The target is a cytoplasmic protein from Stappiaceae.

Target sequence: MNPDAVVAAHKLSTRQRQRYQNDTQVGCFYCEAVFLAKEIEEWCNEIGEREVTAMCPRCGIDSVISIQEVAELGVSGEEFPKLLKAMSRRWFRQ

Starting binder: NLSKKEVKEIAREVKRIAIRLLKKTKSPKLKRKLKLAIRVAEIMENNPQPEFARQLRYYRELLEYVKSQ

Folding the sequences together gives this model.
């Protein structure tokens, strides 16, 4: 996995609420679960904005990214699980 | 920004409050939030990551509000 994509994708894991739709395909790079954005039940805060950053519905960590947005970084939908695993190792040593 | 030690301290505080509130609450929705807060706190206590502690701060704020009611 391209290490530049791992770092760039991390920037997409905040303030997602207005960018996501119910059917947006997303995944968590802590627990590597893949699900639809409508499954997100809680959103945590950022500086100056309340309830805008997604929390994984499985593990609760604020580590959710979308397939569509990482496609703009050159990561295909088929590569998405590999990206989650690479990010898990980079940020959480899993 | 928080240090790893500060993340662990907040995690322990969140867990303590959440466990206590879980014993008192009857709301299934609040029970689910408290259980998730405990899970997040345990994750961050064992592997503190300051860059991913937003949800932990969120839970501390939420639990202090609930406690004050």
């Amino acid at each position: 996995m391209n290490p530049d994509a791992v770092v760039a994708a991390h920037k997409l894991s905040t303030r997602q609420r207005q960018r996501y739709q119910n059917d947006t395909q997303v995944g968590c790079f802590y627990c590597e679960a893949v699900f639809l954005a409508k499954e997100i039940e809680e959103w945590c805060n950022e500086i100056g904005e309340r309830e805008v950053t997604a929390m994984c519905p499985r593990c609760g960590i604020d580590s959710v990214i979308s397939i569509q947005e990482v496609a703009e970084l050159g990561v295909s939908g088929e590569e998405f699980p590999k990206l989650l695993k690479a990010m898990s190792r980079r940020w959480f040593r899993q | 920004n928080l240090s790893k030690k500060e993340v662990k301290e907040i995690a322990r505080e969140v867990k303590r409050i959440a466990i206590r509130l879980l014993k008192k609450t009857k709301s299934p929705k609040l029970k689910r939030k408290l259980k998730l807060a405990i899970r997040v706190a345990e994750i961050m206590e064992n592997n503190p990551q300051p860059e991913f502690a937003r949800q932990l701060r969120y839970y501390r704020e939420l639990l202090e509000y609930v406690k004050s009611q």

All structures and binding effects described here are computed predictions, not measurements.

The first round makes Q49→H in a binder loop, where the glutamine rests against target F92. There is reason to expect stronger binding, and the variant becomes the incumbent. Histidine keeps the F92 contact and adds a hydrogen bond to the backbone of target W91, although binder N47 loses its bond to the F92 backbone. A ring that can both pack and hydrogen-bond probably suits this aromatic patch.

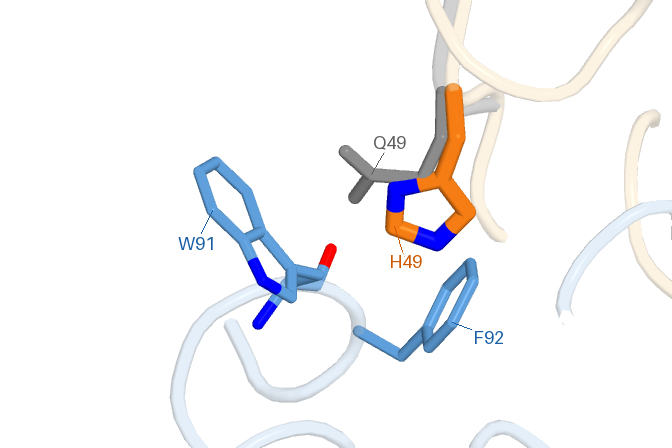
Q49→H beside target W91 and F92, with the old side chain gray, the new one orange and target residues blue. These views use one predicted model apiece and draw its polar contacts as dashes; the text goes by what most predictions agree on, which may be fewer bonds.

Next comes K33→Y/V40→I in the binder's second helix, where K33 forms a salt bridge with target E42 and V40 lies against target G60. Predicted affinity falls sharply, and the pair is dropped. Tyrosine touches E42 but cannot pair with its charge, while isoleucine reaches target I61 as well as G60. The binder shifts, and its F52 leaves target H10 and F29. Either the lost charge or the added bulk could be responsible.

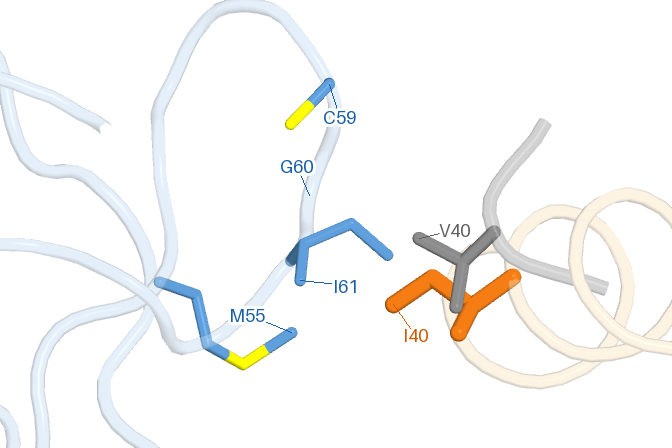
V40→I near target M55, C59, G60 and I61.

The binder's K33→R revisits the lysine paired with target E42. Judged against the incumbent, the modelled hold is firmer, and arginine is carried forward. It keeps both the packing and the salt bridge, while binder Y59 loses its hydrogen bond to E42. The broad guanidinium group may engage the carboxylate better, though the contacts show no obvious gain.

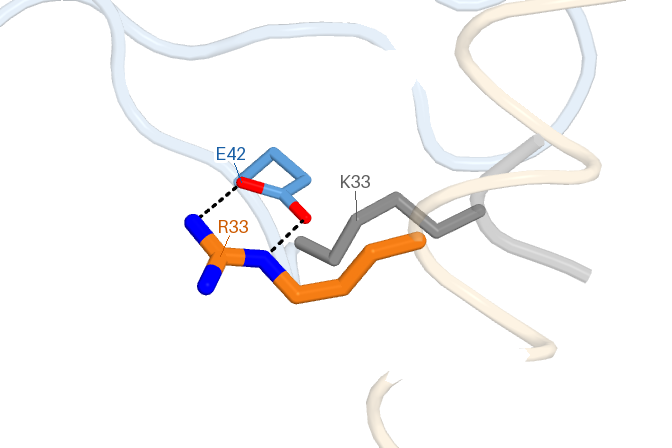
K33→R beside target E42.

The following round combines R33→K/L36→V in the binder's second helix. Both original residues touch target E42, and L36 also meets target G60. The computed verdict is a badly impaired binder, so the incumbent stays. No reliable pose emerges. Since lysine served at 33 earlier, suspicion falls on the valine, but this pair cannot settle it.

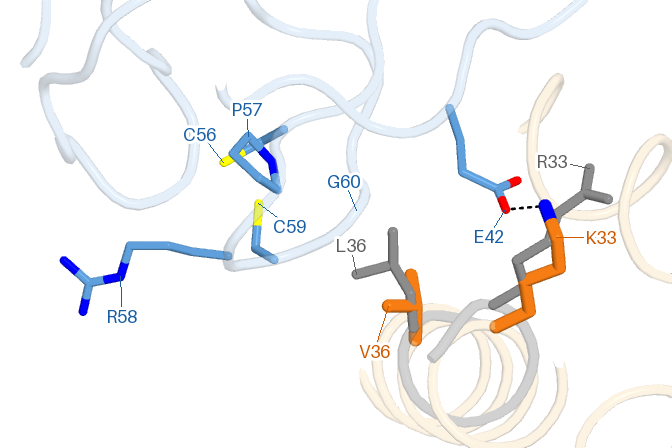
R33→K/L36→V near target E42 and the C56 to G60 loop.

L36→V is then tried alone, replacing the binder leucine that lies against target E42 and G60. The predicted interaction is far weaker than the incumbent's, again without a dependable pose. Valine is therefore enough to do the damage. It branches right beside the backbone and has less reach, which may fit poorly between this helix and the target.

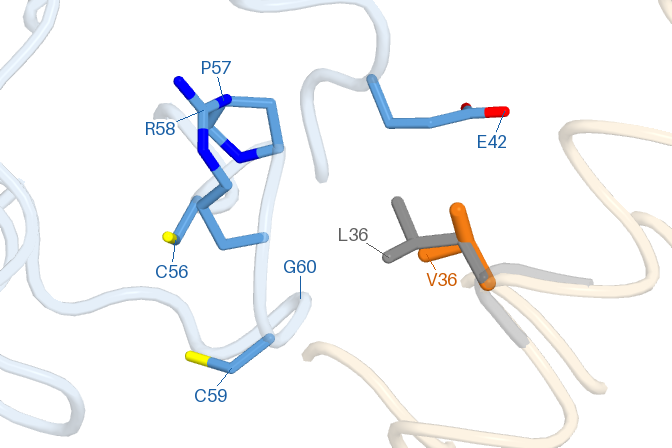
L36→V, laid onto the incumbent's pose, near target E42 and the C56 to G60 loop.

The binder is next altered by L30→Y, at a second-helix position with no steady target contact. Its modelled grip loosens greatly, and leucine stays. Tyrosine makes no lasting contact either, and binder F52 gains one with target I61. The contacts do not explain the loss; perhaps the larger ring disturbs the binder's own packing.

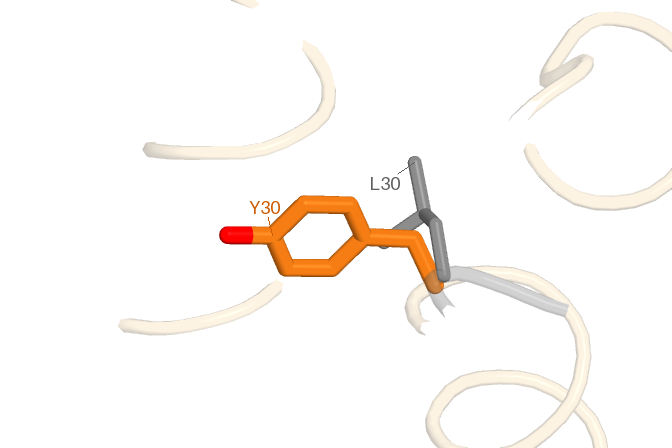
L30→Y, with the old binder laid onto the new pose and no target residue close enough to draw.

N47→D changes a binder loop residue that now has no steady hold on the target. Binding is expected to be about the same, and the incumbent is retained. Aspartate only grazes target F92, so this similarly sized side chain seems to have little to gain or lose.

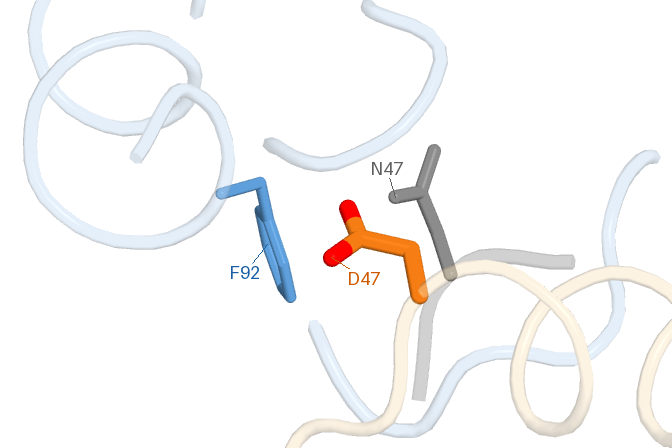
N47→D near target F92.

V7→I enlarges a residue in the binder's first helix that makes no regular contact with the target. Predicted affinity is greatly reduced, and valine remains. Isoleucine does not engage the target either, and binder Y59 actually regains its hydrogen bond to target E42. The interface offers no explanation, though even one extra carbon might alter how the helices sit together.

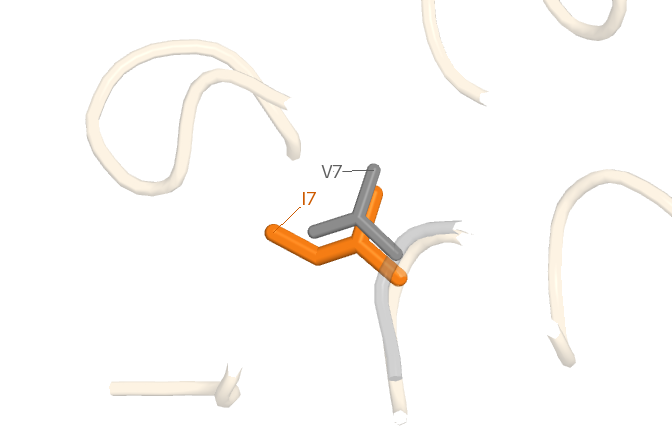
V7→I, with no target residue close enough to draw.

R54→L replaces an arginine in the binder's third helix that packs against target E46 and forms salt bridges with it and target D62. The computed hold is much looser than the incumbent's, and the replacement is discarded. The variant has no trustworthy pose. Leucine cannot balance those carboxylates, so charge pairing here probably helps anchor the helix.

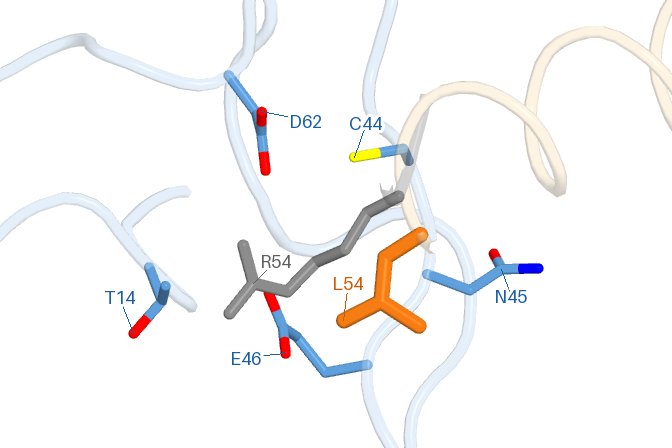
R54→L, laid onto the incumbent's pose, near target T14, C44, N45, E46 and D62.

Farther along that binder helix, E61→Q neutralizes a glutamate that only brushes target N45. The prediction is a severely impaired binder, and glutamate stays. Glutamine brushes N45 just as lightly, so direct contacts do not account for the result. The charge may matter at longer range or within the binder.

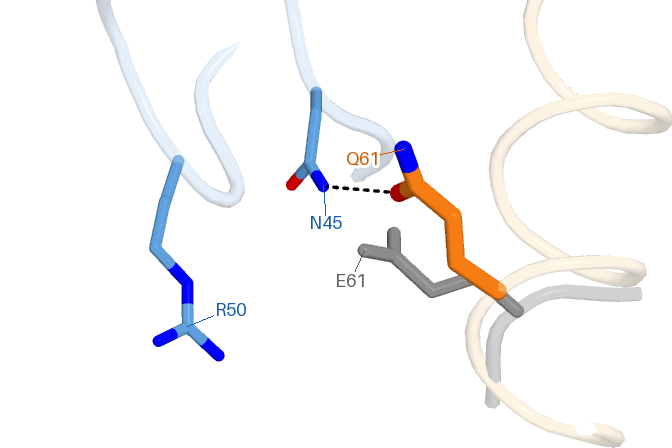
E61→Q near target N45 and R50.

L36→N puts a polar side chain in place of the binder leucine touching target E42 and G60. The modelled interaction roughly matches the incumbent's, and leucine is kept. Asparagine trades the packing for a hydrogen bond to E42. Binder Y59 also bonds to and packs against E42, while binder R33 stops packing on it. Polar contacts apparently compensate here, and asparagine, like leucine, branches farther from the backbone than valine does.

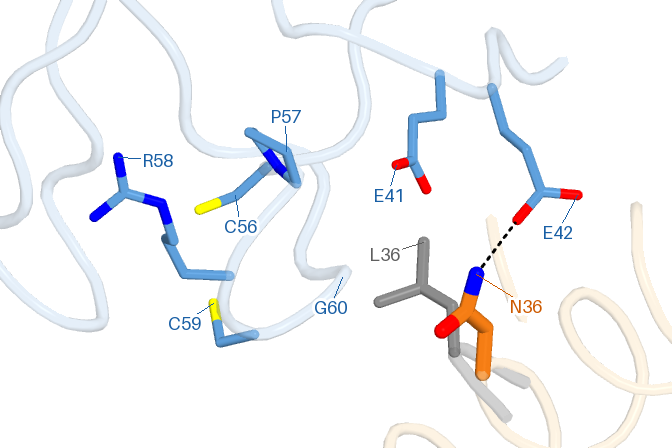
L36→N near target E41, E42 and the C56 to G60 loop.

The binder then receives V14→F/L36→V. V14, in the first helix, has no steady target contact, whereas L36 meets target E42 and G60. The predicted grip is much loosened, and neither replacement is kept. F14 stays off the target, V36 touches only G60, and the pose moves. Binder R54 gains contacts with target T14 and the D62 backbone, but binder R32 loses its salt bridge to target E41 and binder H49 leaves target F92. Phenylalanine does not rescue the valine, and its own effect is unclear.

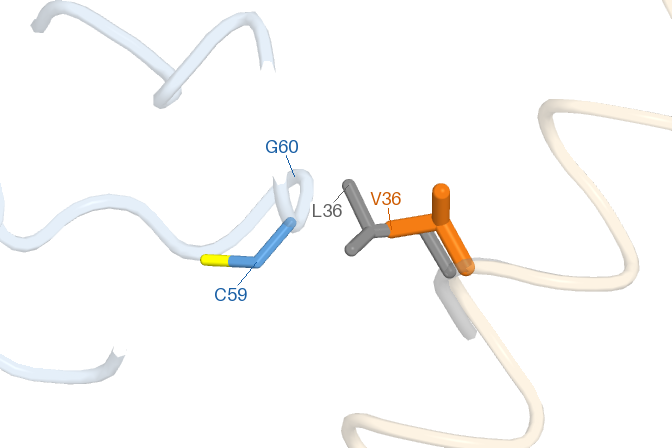
L36→V near target C59 and G60, with the old binder laid onto the new pose.

E61→L returns to the binder glutamate that skims target N45. There is reason to expect far weaker binding, so the incumbent stands. Leucine makes no steady target contact, although binder Y59 gains packing and a hydrogen bond with target E42. Both a polar and a hydrophobic substitute have now fared badly, which points to the negative charge they each remove.

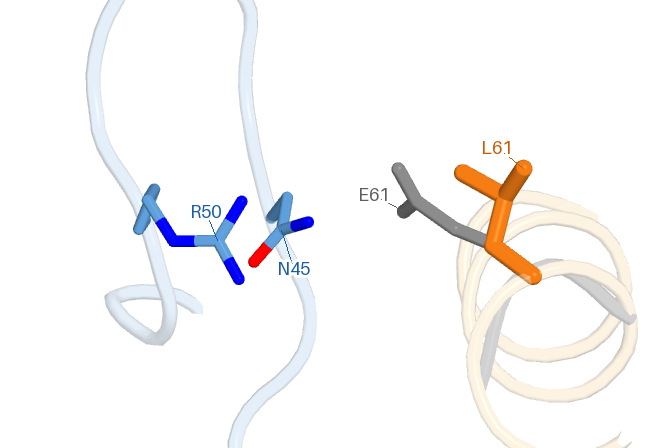
E61→L near target N45 and R50.

F52→I changes the third-helix binder residue nestled among target H10, F29, W91 and F92. Computed affinity drops steeply, and phenylalanine is retained. The variant finds no convincing pose. Isoleucine is hydrophobic too, but it probably cannot fill this aromatic pocket as a broad, flat ring does.

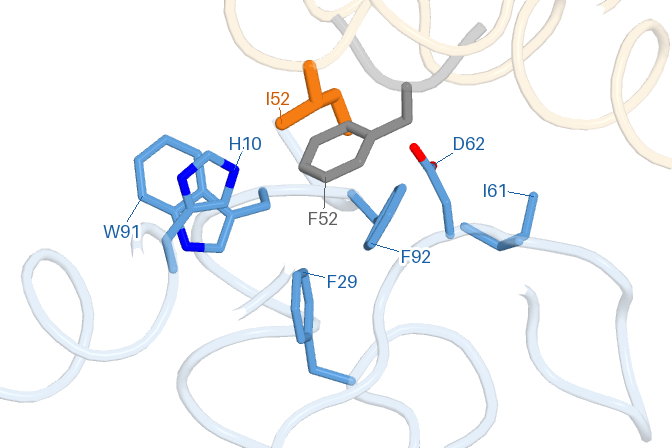
F52→I among target H10, F29, I61, D62, W91 and F92.

R33→K/A41→L changes two residues in the binder's second helix: R33 packs and pairs with target E42, while A41 has no steady target contact. Against the incumbent, the predicted hold is firmer, and both replacements are carried forward. K33 keeps the salt bridge, and L41 stays off the target. Elsewhere, binder H49 bonds to the backbone of target F92, binder E51 bonds to target H10, and binder L36 moves from target G60 to M55. Packing against target C59 and I61 by binder R39 and I43, respectively, is lost. Leucine may reseat the helices from within, but it was not tested alone.

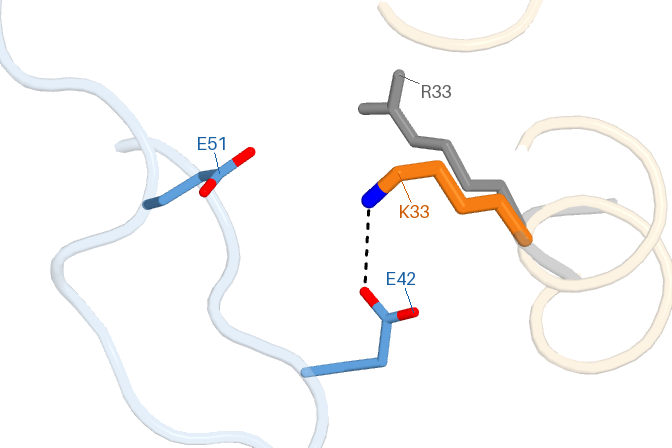
R33→K near target E42 and E51, with the old binder laid onto the new pose.

L36→E/E51→Q replaces the binder leucine against target E42 and M55, along with the binder glutamate that bonds to target H10 and packs on H10 and F92. The modelled verdict is an impaired binder, and the pair is set aside. Q51 keeps those contacts and adds target W91, while E36 has no steady contact. Repulsion between binder E36 and target E42 is plausible, although the two replacements cannot be separated.

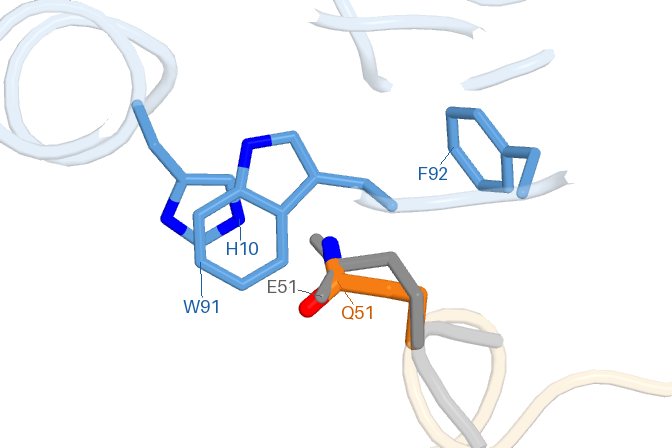
E51→Q beside target H10, W91 and F92.

The best design overall carries Q49→H/A41→L, with position 33 back at its original lysine. It is predicted to bind far better than the starting binder, with a confidently modelled interface.

Final binder: NLSKKEVKEIAREVKRIAIRLLKKTKSPKLKRKLKLAIRVLEIMENNPHPEFARQLRYYRELLEYVKSQ

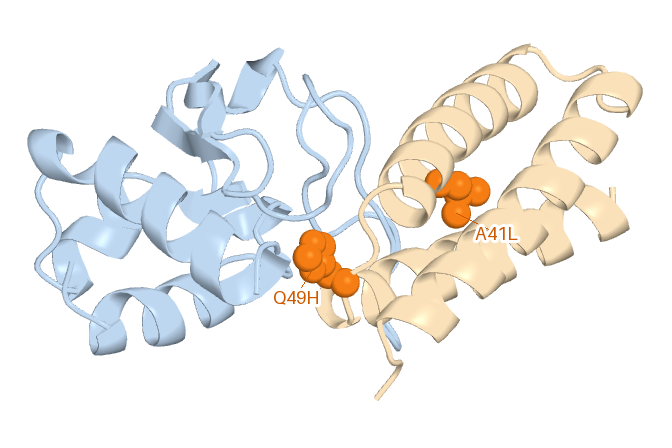
The whole final complex, with the target pale blue, the binder pale orange and side chains that differ from the start as orange spheres.

The predictions favor a binder that offers rings to the target's aromatic patch and positive charges to its acidic loops. Binder F52 supplies the large ring, finally lying against target Y30, I61 and F92, while binder H49 and E51 add hydrogen bonds to the F92 backbone and H10, respectively. Arginine at binder 54 pairs with target D62, and lysine or arginine at binder 33 pairs with target E42. Between these anchors, binder L36 packs against target E42 and M55, with asparagine a tolerated alternative in an earlier design. Binder V40, I43, Q55 and Y58 extend the interface over target G60, Y30, D62 and C44, respectively.

The models argue against valine at binder 36, isoleucine at 52, leucine at 54 and loss of the glutamate at 61, and less conclusively against an acid at 36. Added bulk away from the interface needs care: V7→I and L30→Y are predicted to be very costly, whereas A41→L belongs to the best design.